Mutating a nanobody against the putative lipoprotein VirB7

The target is the type IV secretion system putative lipoprotein VirB7 from Sphingobacterium: MKKSIFFLLVALALASCQSKEGKIFSFVEDFNNSEIVNPLIKQSKAYYINKREANIDFIFNAEDSVITNDILKKSFSSILGQVINAHPDLNTLVNDGVIFNLRIFNQFGTKVIESPLNKDNIKDLNVF

The starting nanobody, numbered sequentially along the chain, is: EVQLVESGGGLVQAGGSLRLSCVASGIRVEKSTLAWYRQPPGNERDWVATIVLDDTYYADSVKGRFTVSRDNAKNTLYLQMNSLEPEDTATYYCWDLIFNIWGQGTLVTVSS

Predicted starting complex, target first:
Amino acid sequence: MKKSIFFLLVALALASCQSKEGKIFSFVEDFNNSEIVNPLIKQSKAYYINKREANIDFIFNAEDSVITNDILKKSFSSILGQVINAHPDLNTLVNDGVIFNLRIFNQFGTKVIESPLNKDNIKDLNVF
Amino acid sequence: EVQLVESGGGLVQAGGSLRLSCVASGIRVEKSTLAWYRQPPGNERDWVATIVLDDTYYADSVKGRFTVSRDNAKNTLYLQMNSLEPEDTATYYCWDLIFNIWGQGTLVTVSS
């Protein structure tokens, strides 16, 4: 009886770890299957990194001179807020200790800005 | 749901002034990248001005005459247009970069 309860508790703990990792994989799959409805976003893609990390990349089509690298940098908080609002599971995963590295690239593949989204800073962005 | 609603257009004489408003819902104007565009009759939309954070950007054709600003309490973006010229005649649109949302537009007619 005590051994059976201990084994069950260990199995539940292991299932909880895989459930968190599975949720990260599910987020990545859902994000990558999402339709891009903004014509200024040439491509977006999420990457699983490990049990606690994923990346989210946006490549903007800034051929129009009015969407400069400076405007993209300054728009970063708004882009972050949009991602949080569109993906409720993101907020849950971040509060569970997952770090999402958000990266913005221009049409030439140059990284314009990168910042982590974590428990410490998501509160500031949720005011969005 | 994100919505932008322009108002304040009308008929004005050359040399006059007009202030356009863009009331937002579903977003905060102080945390958004917003722009004014205009479409002259029979032509394509032209960029007028952008505001992001506290920084403003203007098309050369309107620099010194037009000013963009916000009222955060009213969640409203403004375009103050001074020294209006007949060439400024257009339907003016408010636009959000991130959501790619346009307002319905407001017509400005500048008579000579």

All structures and binding effects described here are computed, and none has been measured.

We begin with Lys31Tyr+Tyr57Lys+Ile98Phe in the nanobody. Lys31, in CDR1, rests on target Val127, and Tyr57, in CDR2, hydrogen-bonds to target Asp70 and Lys74 while leaning on Ile71. In CDR3, Ile98 lies against target Ser78, Ile79 and Gln82, and its backbone hydrogen-bonds to Asn38 and Gln82. Binding-wise, the variant is predicted to be severely impaired, with no reliable placement on the target. A lysine near target Lys74 could be repelled, but any of the three changes may be responsible. The starting sequence remains the working design.

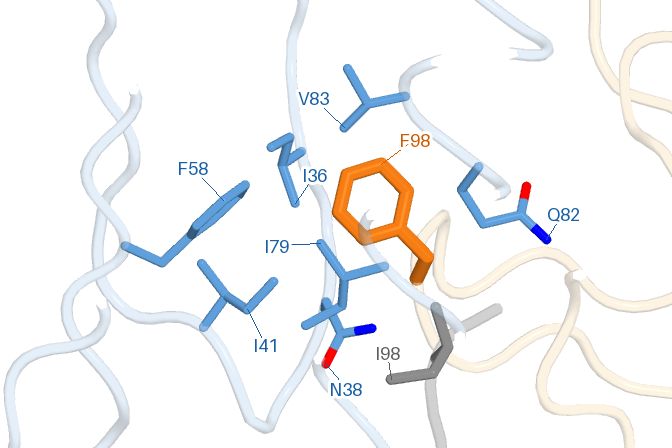
Ile98Phe near target Asn38, Ile79 and Gln82, with the old side chain gray, the new one orange and target residues blue. Each close-up shows one of several predicted models, with close polar atoms joined by dashes; the text goes by what most predictions agree on, which may be fewer bonds.

Val52Ala+Leu97Met+Phe99Lys alters CDR2 and CDR3. Val52 touches target Lys74, Leu97 sits on target Leu40 with a backbone hydrogen bond to Asn38, and Phe99 covers target Gln82. The bottom line is much poorer predicted binding, and the model cannot settle on a complex. Trimming a valine and trading a ring for a charge probably sacrifice hydrophobic packing, though the effects cannot be separated.

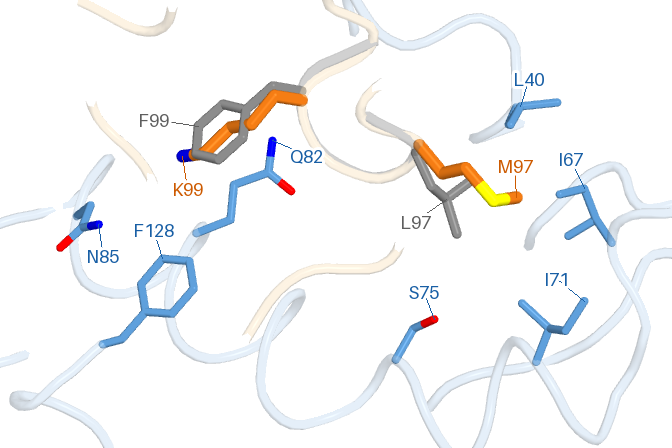
Leu97Met and Phe99Lys overlaid on the working design's pose, near target Leu40, Ile67 and Gln82.

Asn100Tyr changes a CDR3 residue that lies against target Asn38 and Pro39. Here predicted binding goes up sharply. The tyrosine keeps both contacts and also reaches target Leu40. Aromatic rings pack well against proline, and this one likely covers the loop better than a small amide can. The variant becomes the working design.

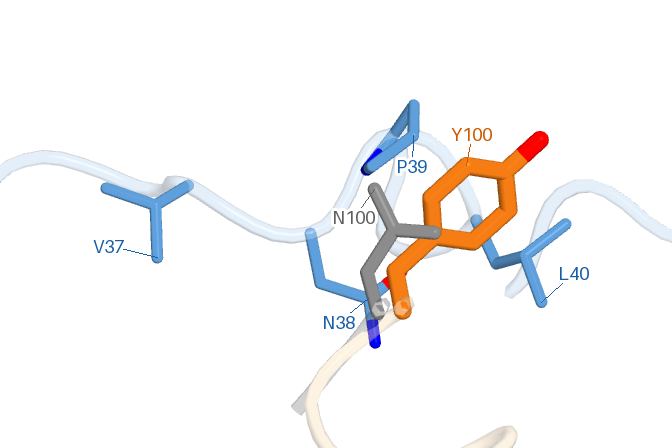
Asn100Tyr beside target Val37, Asn38, Pro39 and Leu40.

Thr50Val+Leu53Phe+Tyr57Phe falls entirely in CDR2. Thr50 only grazes target Ile71, Leu53 rests on target Lys74, and Tyr57 makes its hydrogen bonds to target Asp70 and Lys74. Introduce these and you get essentially no shift in predicted binding. Val50 packs against target Val66 and Ile71, while Phe53 merely brushes Lys74, Ser77 and Ser78. Phe57 loses the hydrogen bonds but lies on target Ile71 and Lys74. Gains and losses may cancel, or each may be small. The working design is unchanged.

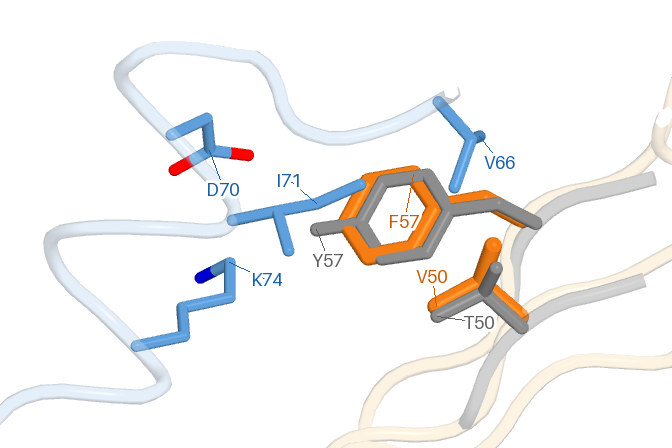
Tyr57Phe and Thr50Val with target Val66, Asp70, Ile71 and Lys74.

Thr50Val+Leu97Phe+Ile98Pro pairs the same mutation at the lightly engaged Thr50 with two in CDR3. In the working design, Leu97 touches target Ile67 and Ile98 touches target Ser78, Ile79 and Gln82, and both backbones hydrogen-bond to target Asn38. In terms of binding, this variant is predicted to be improved, and all three mutations are carried forward.

Phe97 now lies among target Leu40, Phe60, Ile67, Leu72, Ser75 and Ile79, a mostly hydrophobic pocket that the larger ring seems to fill well. Pro98 keeps the isoleucine's contacts and may stiffen the loop, and both backbone bonds survive. Val50 again meets target Val66 and Ile71. Elsewhere, the nanobody's Val52 picks up target Ile71, and its Phe99 adds target Gly81 and Asn85. The credit belongs to the combination.

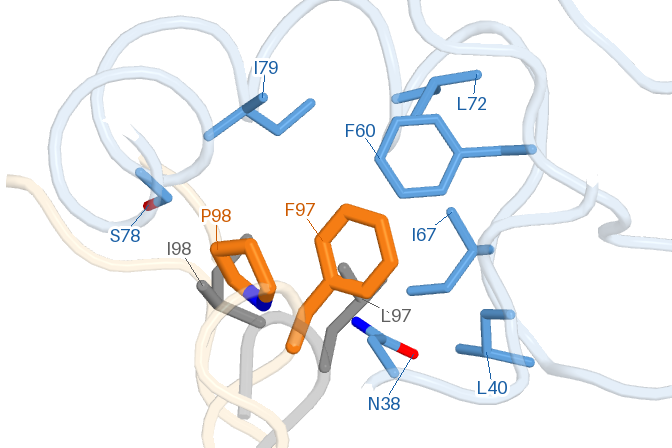
Leu97Phe and Ile98Pro among target Asn38, Leu40, Phe60, Ile67, Leu72, Ser78 and Ile79.

Ile27Val+Val50Ala+Pro98Gly shrinks three side chains. Ile27, in CDR1, touches target Phe128, Val50 touches target Val66 and Ile71, and Pro98 lies along target Ser78, Ile79 and Gln82. The upshot is that predicted binding is about the same. Val27 shifts to target Val127, Ala50 has no persistent contact, and Gly98 retains only the backbone bond to target Asn38. The lost packing seems dispensable, which points to Phe97 as the source of the previous gain without proving it. We keep the working design.

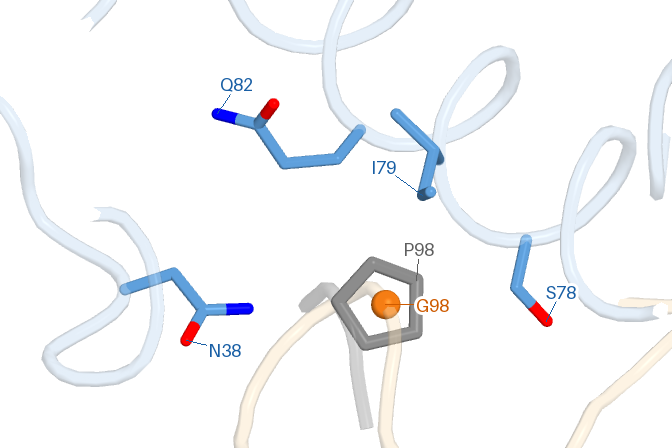
Pro98Gly with target Asn38, Ser78, Ile79 and Gln82.

Trp95Tyr swaps one aromatic for another in CDR3, where the tryptophan lies on target Leu40 and Ile67. With this mutation, predicted binding goes down steeply and no dependable pose emerges. The broad indole probably spans those aliphatic side chains in a way that a smaller ring with a polar tip cannot. Trp95 stays.

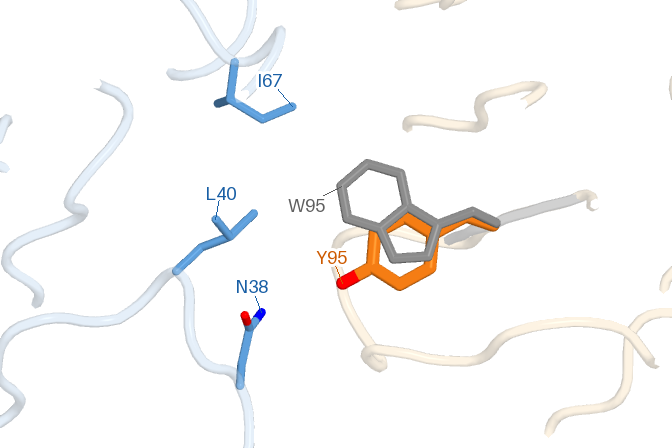
Trp95Tyr overlaid on the working design's pose, near target Asn38, Leu40 and Ile67.

Asp55Gly removes a CDR2 side chain that lies against target Lys74 and forms a salt bridge with it. Make this change and you get a large decline in predicted binding, with the nanobody's position left uncertain. Losing the charge pair is the simplest explanation, although glycine may also loosen the loop. The aspartate is retained.

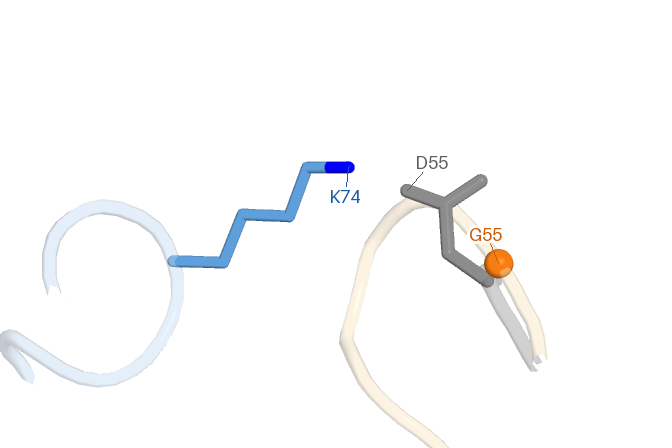
Asp55Gly overlaid on the working design's pose, beside target Lys74.

Val52Leu+Leu53Ala+Phe99Leu reshapes three hydrophobic residues. Val52 touches target Ile71 and Lys74, Leu53 also touches Lys74, and Phe99 spreads over target Gly81, Gln82, Asn85 and Phe128. For binding, the variant is predicted to be badly impaired, and it yields no trustworthy complex. All the replacements are nonpolar, so shape probably matters somewhere in this set, but we cannot say where. None is kept.

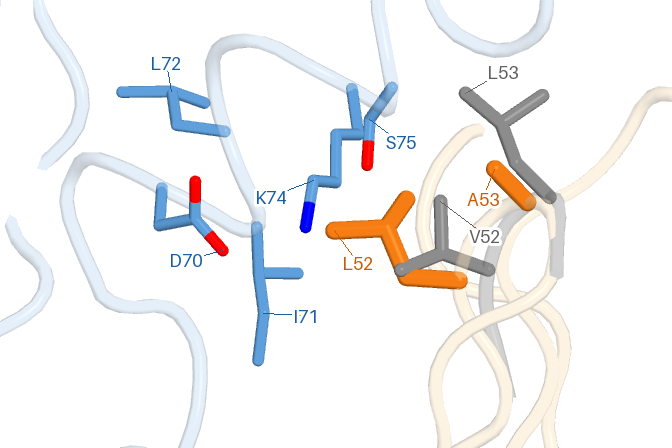
Val52Leu and Leu53Ala overlaid on the working design's pose, near target Asp70, Ile71, Lys74 and Ser75.

Tyr100Gln puts an amide in place of the ring that, in the working design, rests on target Asn38 and Pro39. The bottom line is far poorer predicted binding, without a reliable pose. A flexible polar chain presumably cannot reproduce the flat contact with the proline. The original asparagine did support a pose, in an earlier background, so polarity alone is unlikely to be the whole explanation.

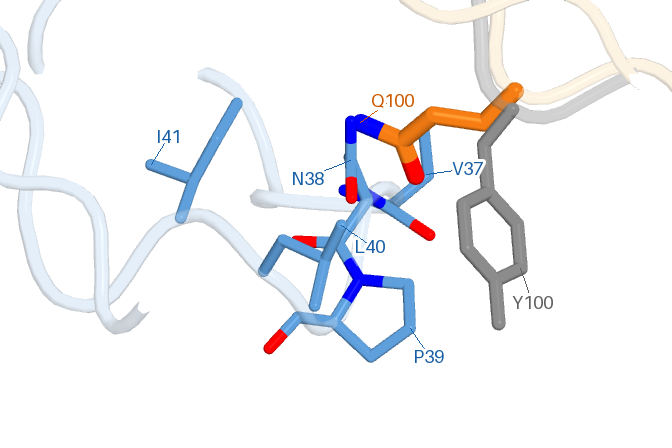
Tyr100Gln overlaid on the working design's pose, near target Asn38, Pro39 and Leu40.

Thr33Gln lengthens a CDR1 residue that hydrogen-bonds to target Ser75. Predicted binding drops heavily, and the model finds no convincing arrangement. Glutamine can form hydrogen bonds too, but its extra reach may overshoot the serine or crowd the target helix. Thr33 stays.

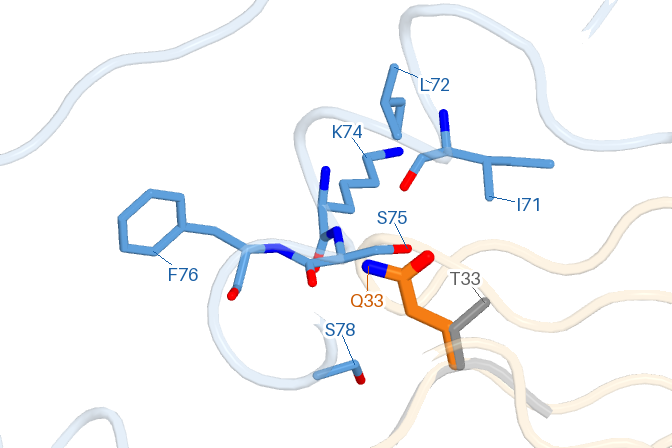
Thr33Gln overlaid on the working design's pose, near target Ile71, Lys74, Ser75 and Ser78.

Tyr100Asp returns to the tyrosine on target Asn38 and Pro39, this time with a short acidic side chain. Introduce it and you get a decline in predicted binding, though a milder one than with glutamine. The complex still forms in the model, with Asp100 touching only target Pro39. Like asparagine, aspartate may be compact enough to fit while covering less of the loop than tyrosine, which we keep.

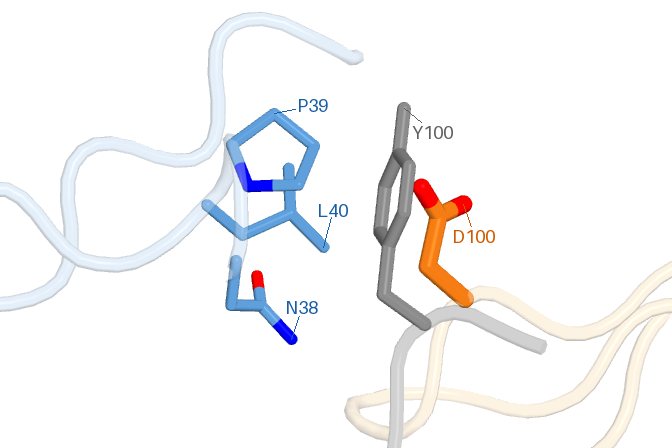
Tyr100Asp with target Asn38, Pro39 and Leu40.

Val52Ile+Asp55Phe+Pro98Arg enlarges three residues. Val52 contacts target Ile71 and Lys74, Asp55 pairs with that lysine, and Pro98 sits against target Ser78, Ile79 and Gln82. Binding-wise, the variant is expected to be greatly impaired, with no well-defined pose. Given the glycine result at position 55, the missing salt bridge is a natural suspect, but added bulk at the other two sites could contribute. The working design stands.

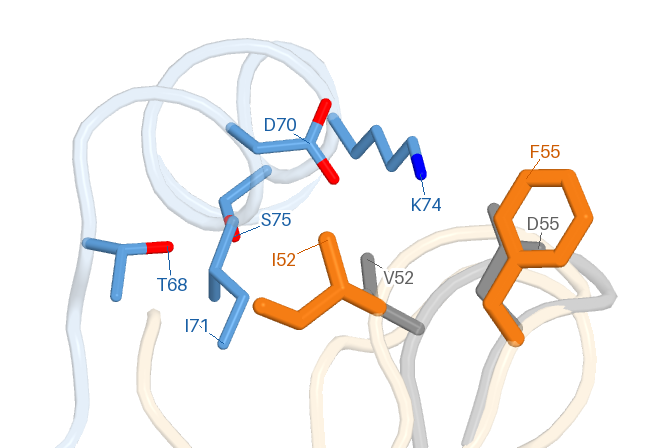
Val52Ile and Asp55Phe overlaid on the working design's pose, near target Asp70, Ile71 and Lys74.

Tyr57Lys+Pro98Gly+Tyr100Arg replaces the tyrosine bonded to target Asp70 and Lys74, the proline against target Ser78, Ile79 and Gln82, and the tyrosine on target Asn38 and Pro39. The net result is much poorer predicted binding, and the nanobody cannot be placed with any certainty. Gly98 was tolerated in another combination, so suspicion falls on exchanging the two rings for long, positively charged chains. The variant is set aside.

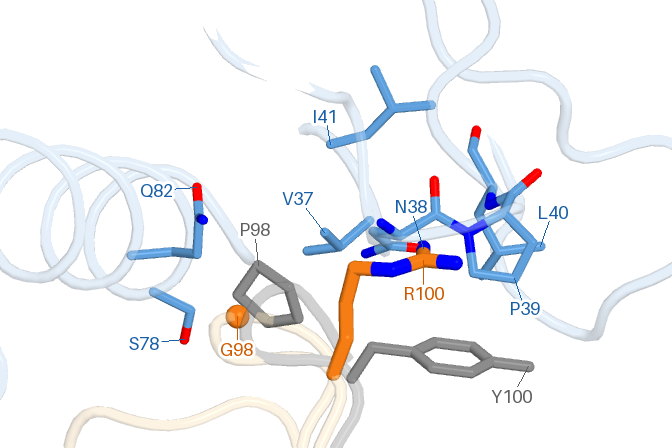
Pro98Gly and Tyr100Arg overlaid on the working design's pose, near target Asn38, Pro39, Ser78 and Gln82.

Asp55Lys reverses the charge of the residue paired with target Lys74. Predicted binding goes down a long way, leaving no credible pose. The mutation puts like charges side by side, but since glycine also fares badly, the loss of the carboxylate may be enough without any repulsion. Asp55 stays.

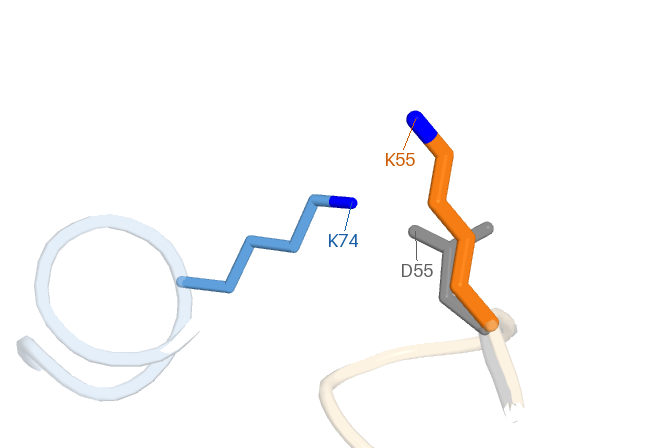
Asp55Lys overlaid on the working design's pose, beside target Lys74.

Gly26Gln+Asp55Asn+Phe97Leu involves all three CDRs. Gly26 just brushes target Phe128, Asp55 makes the salt bridge to target Lys74, and Phe97 occupies the pocket around target Phe60 and Leu72. Put these in and you get a steep decline in predicted binding, with no settled complex. Leucine at 97 supported a pose in earlier designs, whereas every replacement of Asp55 has coincided with losing one. That implicates the neutralized charge, though the mutations are not isolated here. None is carried forward.

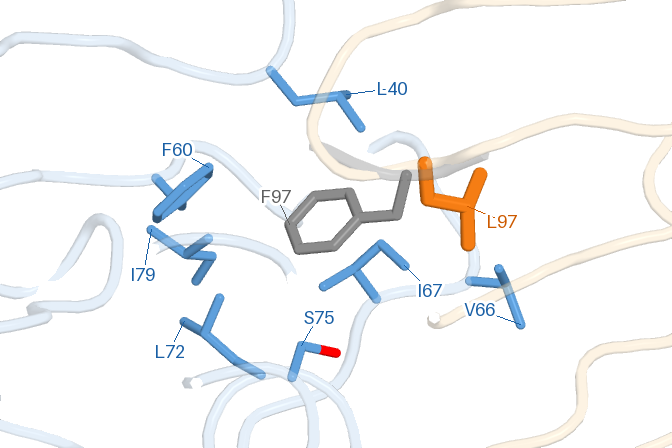
Phe97Leu overlaid on the working design's pose, among target Leu40, Phe60, Ile67, Leu72 and Ile79.

Lys31Asn shortens and neutralizes the CDR1 residue lying on target Val127. As for binding, the variant is predicted to be severely impaired, and its placement is unreliable. Lysine's long aliphatic stem or its charge may matter, but the modest contact with the valine does not explain so large an effect. Lys31 is retained.

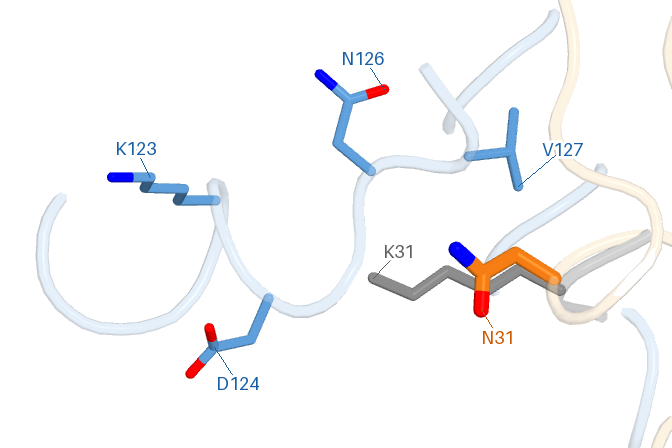
Lys31Asn overlaid on the working design's pose, near target Lys123, Asp124, Asn126 and Val127.

Tyr100Arg, now on its own, replaces the ring over target Asn38 and Pro39. The bottom line is far poorer predicted binding, again without a dependable pose. This mutation could therefore account for the earlier result with Tyr57Lys+Pro98Gly+Tyr100Arg by itself. The position appears to prefer an aromatic ring, to accommodate short polar residues at a cost, and to reject long, flexible polar ones.

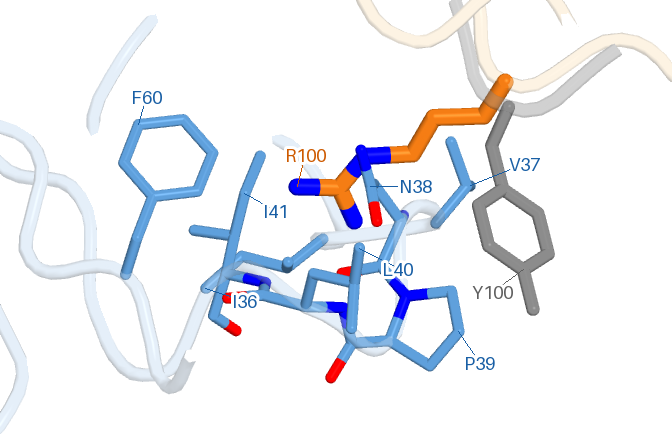
Tyr100Arg overlaid on the working design's pose, near target Val37, Asn38, Pro39 and Leu40.

The best design overall is the working design carrying Thr50Val+Leu97Phe+Ile98Pro+Asn100Tyr. It is predicted to bind far better than the starting nanobody, and its interface is modelled with confidence.

Its sequence is: EVQLVESGGGLVQAGGSLRLSCVASGIRVEKSTLAWYRQPPGNERDWVAVIVLDDTYYADSVKGRFTVSRDNAKNTLYLQMNSLEPEDTATYYCWDFPFYIWGQGTLVTVSS

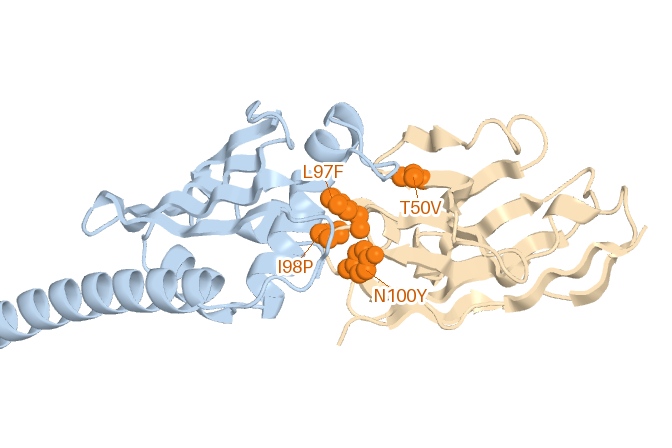
The whole final complex, with the target pale blue, the nanobody pale orange and the side chains that differ from the start as orange spheres.

Against this target, the predictions favor a binder with an aromatic CDR3. They support tryptophan at 95 over target Leu40 and Ile67, and tyrosine at 100 against target Asn38 and Pro39. Phenylalanine at 97 suits the hydrophobic pocket around target Phe60, Leu72 and Ile79, although it was only introduced alongside other mutations. The backbone at 97 and 98 holds target Asn38 throughout the well-defined models. Outside CDR3, the predictions favor aspartate at 55 for target Lys74, threonine at 33 for target Ser75 and, for less obvious reasons, lysine at 31.

There seems to be some freedom at binder positions 27, 50 and 98, which accepted smaller residues together, and at 53 and 57, which accepted phenylalanine in combination. Positions 52 and 99 changed only in multiple mutants, so their needs remain unresolved. The predictions argue against removing the negative charge at 55, shrinking the ring at 95, lengthening the side chain at 33, and putting a charged or flexible polar residue at 100.